# Designing a minibinder against a DUF4224 domain-containing protein

A surface that mixes hydrophobic and charged side chains poses a chemical problem: a binder has to shield the former from water without leaving the latter buried and unpaired. The DUF4224 domain-containing protein from Burkholderiales presented such a site, largely built from helices, to an 81-residue minibinder.

Target sequence: MKPDPLSTELLQPKELADLTGTANLDQQERILTQDGIPYRRRGNRILVSRYHAREWLSGRVVTPARGVNLGLVT

Starting binder: SLYRVFWRIVVEELGEPSEEDMDIRLRLFIRVRREIRERFGVSDSELSEEELEIAAKEIMREHIEKAKKNGLAITLPALNN

The predicted pose of the binder on its target:
């Protein structure tokens, strides 16, 4: 049985709101897109994997993890 | 732009992380972003990079100091207070 999926798989709704600064789904989606954080909108929720969020923070997922260009900011 | 400021501060304060450190950094980033919003009443996107750098450093140092006070073996900061 997997451990608590909220601690290892998906950001909790509160964590997502803390990450994006809003509870509004359209705004969350906009901010995640602007930051380049991988997400999936499903119904009335936005899902962000903790794995992909960690990869994004390290610079590996949306931009080349080892590139000289940190993706969209340059 | 908080992402770039946060990244710069993390490297300065904690060094380059191993993969094992990234969950702690993710949790810290989320908390820092929330606390900036709480202190300033606006999203971090409305603050200048100078304002963000000052606030983020202050907040991050507070969390690092708190972890040390909890008597943790500080070889690797833990998020469980």
């Amino acid at each position: 049985m997997k451990p608590d999926p909220l601690s290892t798989e998906l950001l909790q709704p509160k964590e997502l709101a803390d990450l994006t600064g809003t509870a509004n789904l359209d705004q969350q989606e906009r901010i995640l897109t602007q930051d380049g954080i991988p997400y999936r909108r499903r119904g009335n929720r936005i899902l962000v994997s903790r794995y992909h969020a960690r990869e994004w923070l390290s610079g590996r997922v949306v931009t080349p993890a080892r590139g000289v260009n940190l993706g969209l900011v340059t | 732009s908080l992402y770039r400021v946060f990244w710069r501060i993390v490297v300065e304060e904690l060094g380059e992380p191993s993969e094992e450190d990234m969950d702690i950094r993710l949790r810290l980033f989320i908390r820092v972003r929330r606390e900036i919003r709480e202190r300033f009443g606006v999203s971090d996107s409305e603050l200048s990079e100078e304002e963000l750098e000052i606030a983020a450093k202050e907040i991050m140092r507070e969390h690092i100091e708190k972890a040390k006070k909890n008597g943790l073996a500080i070889t690797l900061p833990a998020l469980n207070n």

All structures and changes in binding described here came from computation, not measurement.

At the start, binder helix 1 lay against target W56, L57 and S58, while helix 2 ran from that region to target D18, L19 and G21. Each candidate made one substitution in the running best, initially the starting binder.

## 1. R33H

In the R33H variant, predicted recognition of the target was far poorer than in the running best. On helix 2, R33 had rested against target L19, hydrogen-bonded to its backbone and formed a salt bridge with target D35. Histidine is shorter and mostly neutral, so it may have been unable to do the same, but the variant could not be placed reliably on the target.

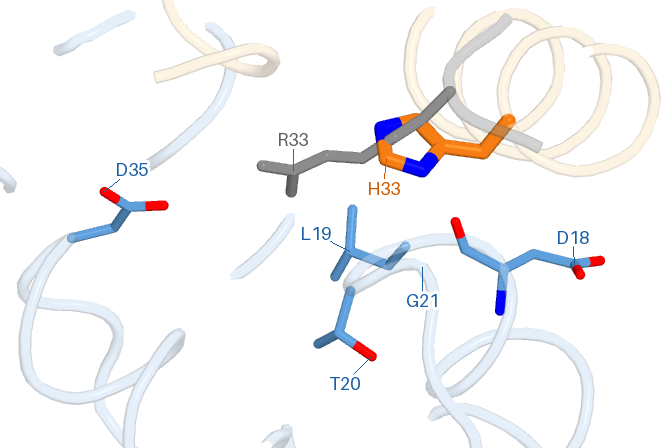
R33H beside target D18, L19 and D35, with the old side chain gray, the new one orange and target residues blue. Here and below, any dashes link polar atoms that lie close in one sampled model; the discussion ignores those that don't recur across predictions.

## 2. M22Y

M22Y yielded a binder expected to grip the target far less firmly than the running best. The flexible methionine on helix 2 had fitted against target R54, L57 and S58. A rigid aromatic ring might have crowded that space, although no dependable model of the complex emerged to show it.

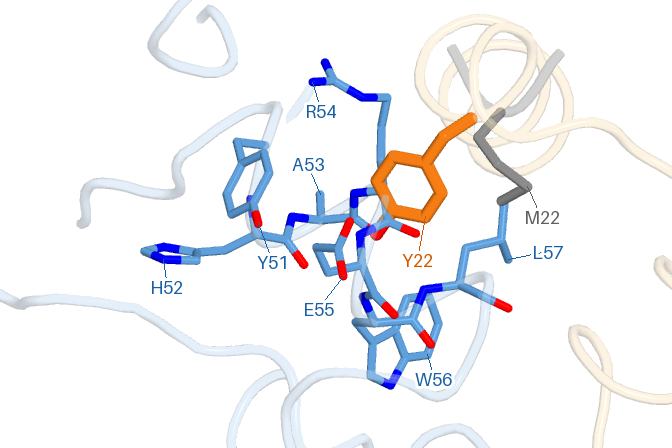
M22Y laid onto the earlier design's pose, near target A53, R54 and L57.

## 3. Y3R

Y3R, set against the running best, came out far better in the prediction and was carried forward. On helix 1, arginine lay against target W56 and L57 as tyrosine had, while binder M22 lost contact with target L57 and S58. Arginine can cover hydrophobic surface with its long stem while its tip stays solvated, but the contacts did not explain so large a gain.

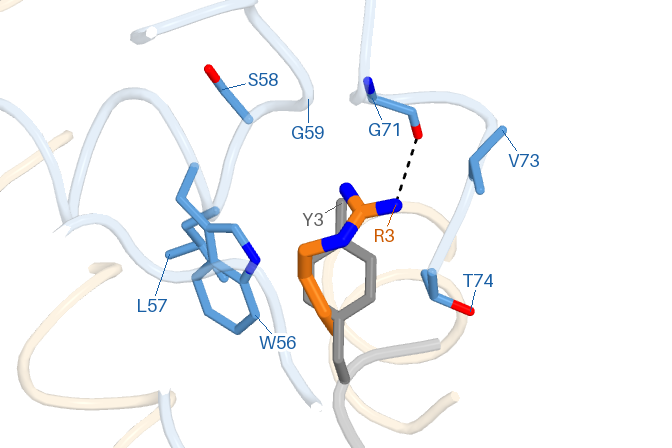
Y3R beside target W56, L57, S58 and G59.

## 4. L26W

With L26W, modelled recognition was about equal to that of the running best, so leucine stayed. On helix 2, L26 had touched target A53 and R54. Tryptophan also reached target L11, L19, W56 and L57 and hydrogen-bonded to E15, while binder D23 switched its salt bridge from target R50 to R54. Such rearrangements may have offset the broader contact.

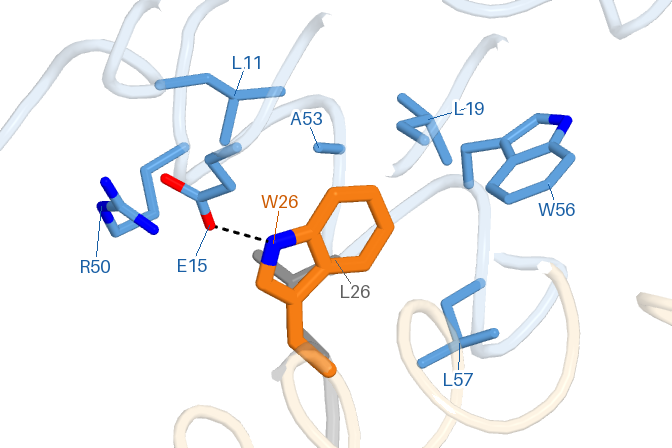
L26W among target L11, E15, L19, A53, W56 and L57.

## 5. R33E

R33E produced a binder predicted to hold the target less firmly than the running best. Glutamate still touched target L19, but lost the hydrogen bond to its backbone and the salt bridge to target D35. A carboxylate can neither donate that bond nor pair with another negative charge, which probably accounted for the decline.

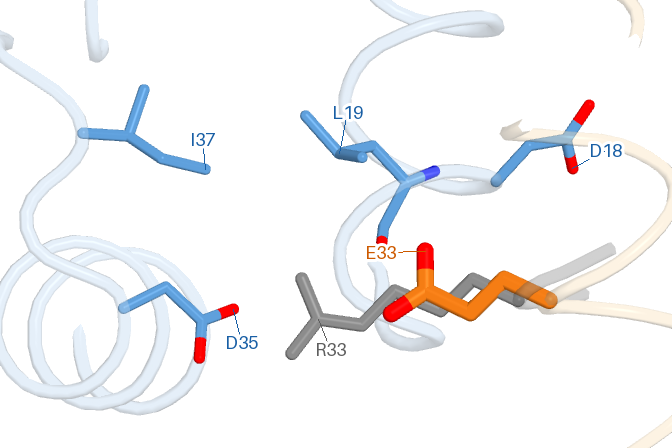
R33E near target D18, L19, D35 and I37.

## 6. T75I

Compared with the running best, T75I was computed to be roughly equivalent and was not kept. Neither polar threonine nor hydrophobic isoleucine made lasting contact with the target from this position on helix 4.

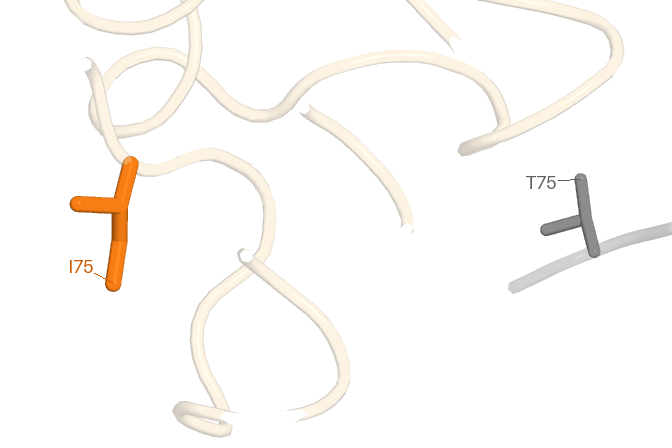
T75I with the old binder laid onto the new pose and no target residue close enough to draw.

## 7. R25V

In the R25V variant, predicted recognition improved over the running best, and valine was carried forward alongside R3. Both side chains only grazed target L57 from helix 2, but neighboring binder L26 now settled against that leucine. Removing a long, charged side chain from the rim of the hydrophobic patch may have helped indirectly.

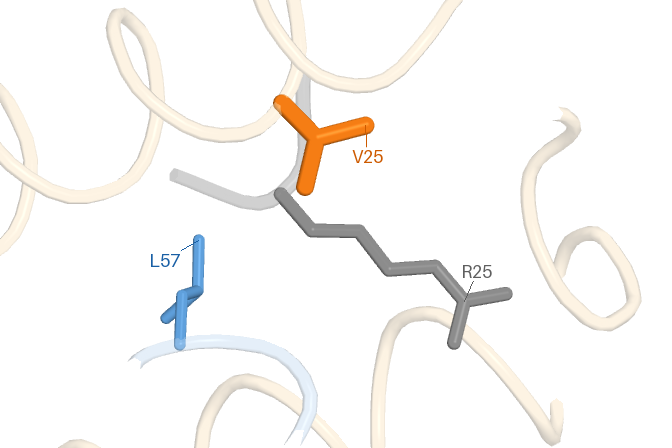
R25V beside target L57.

## 8. I30Y

I30Y gave a binder with a far weaker modelled grip than the running best. Isoleucine on helix 2 had sat against target D18 and L19, and tyrosine additionally reached E15. However, the binder shifted: its F29 left target L19, and its D23 and R33 lost their salt bridges to target R50 and D35, respectively. Although binder M22 regained target L57, the larger ring apparently disturbed more than it added.

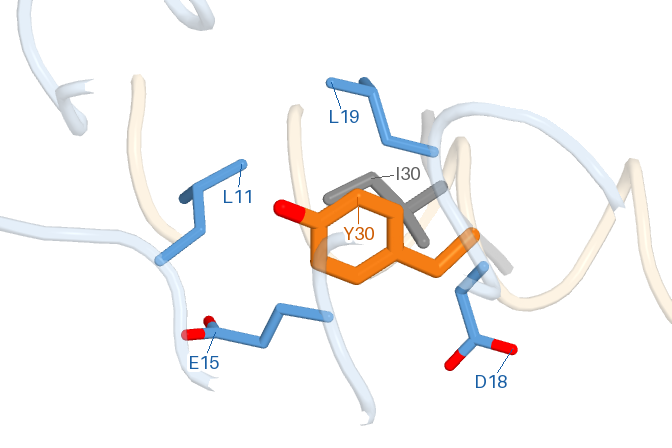
I30Y among target L11, E15, D18 and L19.

## 9. R33N

Against the running best, R33N was predicted to be worse. Asparagine hydrogen-bonded to the backbone of target D18 and L19, but gave up arginine's packing against L19 and its salt bridge with D35. Binder R37 also lost its bond to the target D18 backbone. Hydrogen bonding alone seemed insufficient to replace arginine's reach and charge.

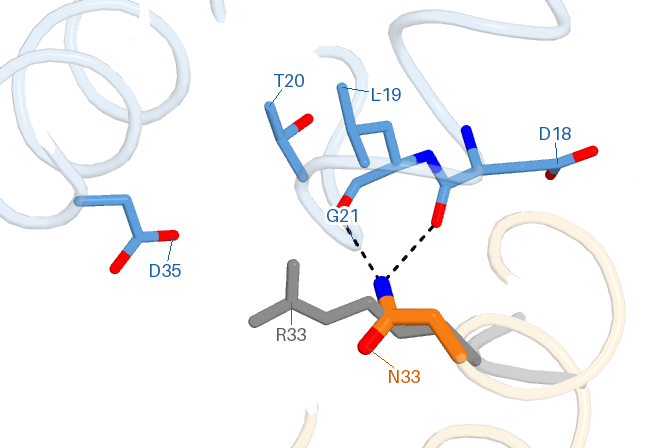
R33N near target D18, L19, G21 and D35.

## 10. V25A

For V25A, computed recognition roughly matched that of the running best, and valine remained. Alanine likewise only brushed target L57. Binder L26 lost contact with that leucine, and binder D23 lost its salt bridge to target R50. This suggested that neither interaction was decisive, and that the earlier gain here owed more to removing arginine.

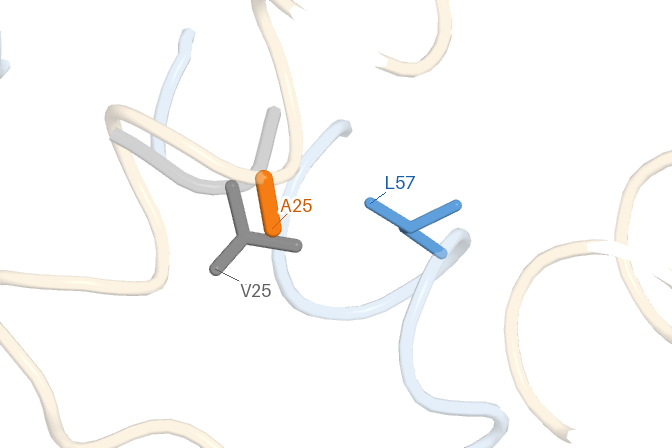
V25A beside target L57.

## 11. E19L

E19L yielded a binder expected to grip about as firmly as the running best and was set aside. Binder E19, on helix 2, had paired with target R60 in the starting design but had no stable partner by this stage. Leucine found none either.

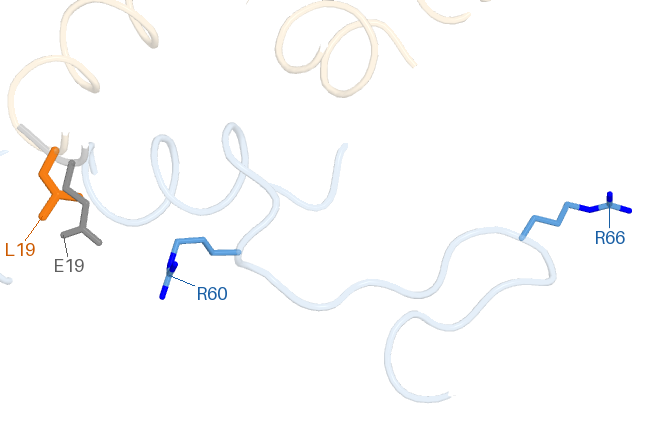
Binder substitution E19L near target R60 and R66.

## 12. A78V

A78V, weighed against the running best, came out about even in the prediction, so alanine stayed. Neither residue engaged the target consistently from helix 4, leaving valine's extra bulk nothing to cover at the interface.

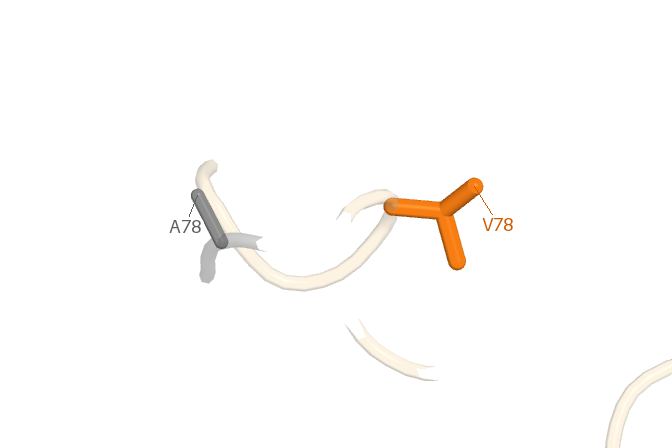
A78V with the old binder laid onto the new pose and no target residue within drawing range.

## 13. E16A

In the E16A variant, predicted recognition was about level with the running best, and the substitution was not retained. This loop glutamate had only skimmed target R60, and alanine made no persistent contact. Such a glancing encounter between opposite charges appeared to contribute little.

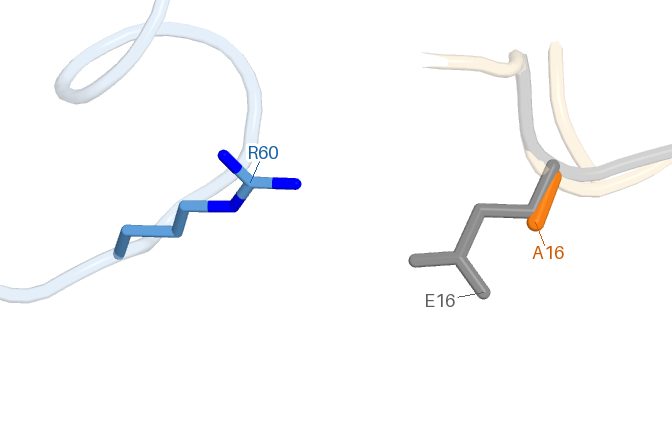
E16A near target R60.

## 14. R37L

R37L made a binder computed to hold the target less tightly than the running best. On helix 2, R37 had hydrogen-bonded to the backbone of target D18 and lain against G21. Leucine, with no side-chain donor, scarcely reached G21, and binder R33 also lost its bond to the target L19 backbone. These arginines, a helical turn apart, may have supported each other.

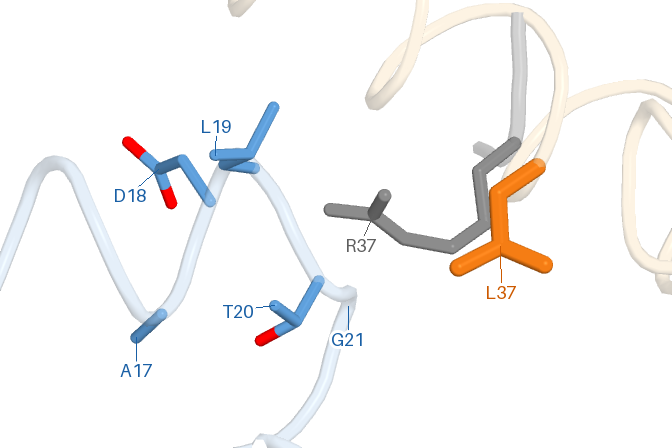
R37L beside target D18, L19, T20 and G21.

## 15. I74S

Relative to the running best, I74S was predicted to be better, and serine was carried forward with R3 and V25. The substitution put a small polar residue in place of a hydrophobic one on helix 4. Neither had sustained contact with the target, so the contacts left the improvement unexplained.

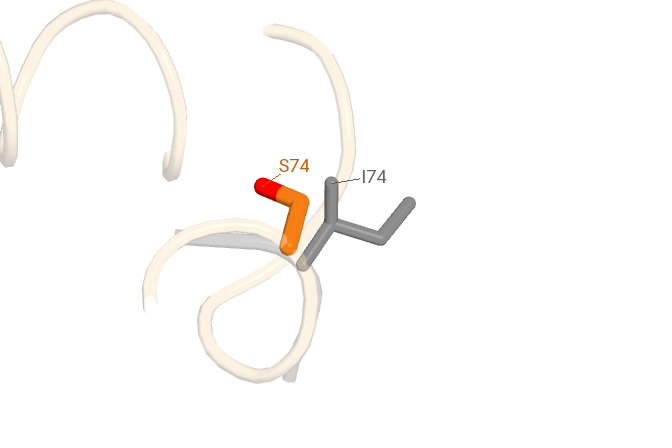
I74S, with no target residue near enough to be shown.

## 16. R34T

With R34T, modelled recognition was far poorer than in the running best. On helix 2, R34 had pressed against target D18 and formed a salt bridge with it, despite sitting near the positive target K14. Short, neutral threonine hardly reached D18. Losing that pairing probably outweighed any relief from repulsion.

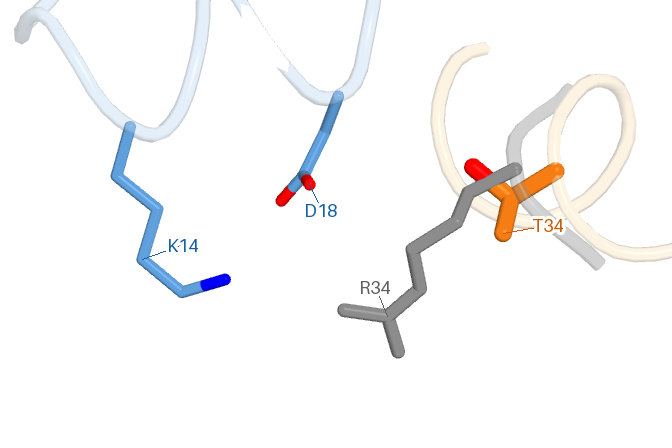
R34T near target K14 and D18.

## 17. F29V

F29V yielded a binder predicted to grip far less firmly than the running best. From helix 2, phenylalanine had spanned target L19, W56 and L57, whereas valine reached only L57. Binder F6 and L26 also came away from that leucine. New contacts from binder R3 to target G59 and binder M22 to target L57 apparently could not compensate for a poorly filled hydrophobic center.

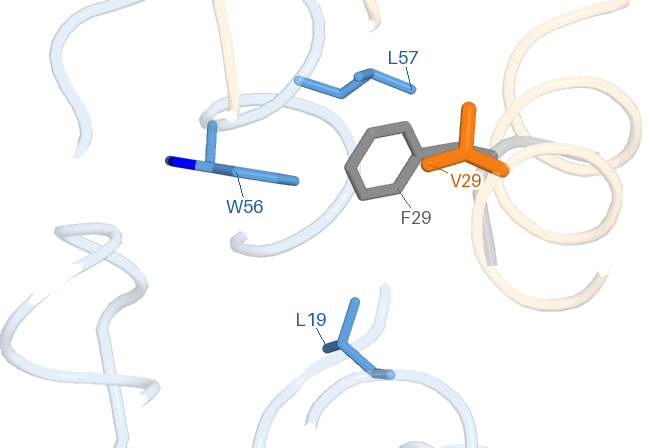
F29V facing target L19, W56 and L57.

## 18. R33M

R33M, compared with the running best, came out worse in the prediction. Methionine only brushed target D18 and L19, without arginine's backbone hydrogen bond or salt bridge to target D35. Binder I30 lost contact with target L19, although binder E19 regained its pairing with target R60. A long side chain seemed inadequate here without a charged, hydrogen-donating tip.

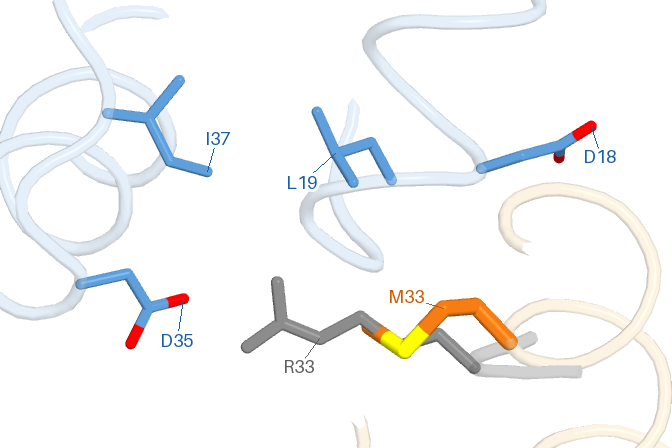
R33M near target D18, L19, D35 and I37.

## What the target wants from a binder

The best design overall carried Y3R, R25V and I74S. It was predicted to bind far better than the start, and its interface was modelled with confidence.

Final binder: SLRRVFWRIVVEELGEPSEEDMDIVLRLFIRVRREIRERFGVSDSELSEEELEIAAKEIMREHIEKAKKNGLASTLPALNN

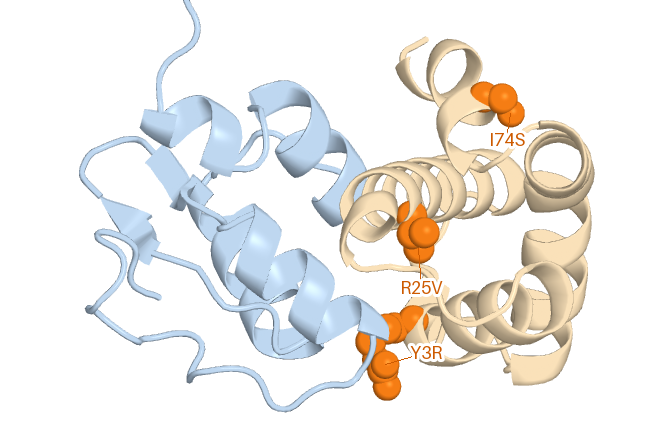
The whole final complex, with the target pale blue, the binder pale orange and the side chains changed by Y3R, R25V and I74S as orange spheres.

The predictions favored a hydrophobic center with arginines beside it. Binder position 29 did best with a large aromatic side chain spanning target L19, W56 and L57, and position 30 with compact isoleucine against target D18 and L19. Binder F6 and W7 also covered target L57, though neither was varied.

Binder R33 and R34 supplied positive charge to target D35 and D18, respectively, while binder R33 and R37 donated hydrogen bonds to the target backbone. Every replacement tried at these positions weakened predicted binding. Arginine was also preferred to tyrosine at binder position 3, where the final model added a hydrogen bond to the target L57 backbone. A small side chain at position 25 and serine at 74 were favored for less clear reasons.

The predictions argued against shrinking binder F29, replacing the arginines at 33, 34 and 37, or putting tyrosine at 22 or 30. Even tryptophan at 26, which touched much more of the target, brought no clear gain in predicted binding.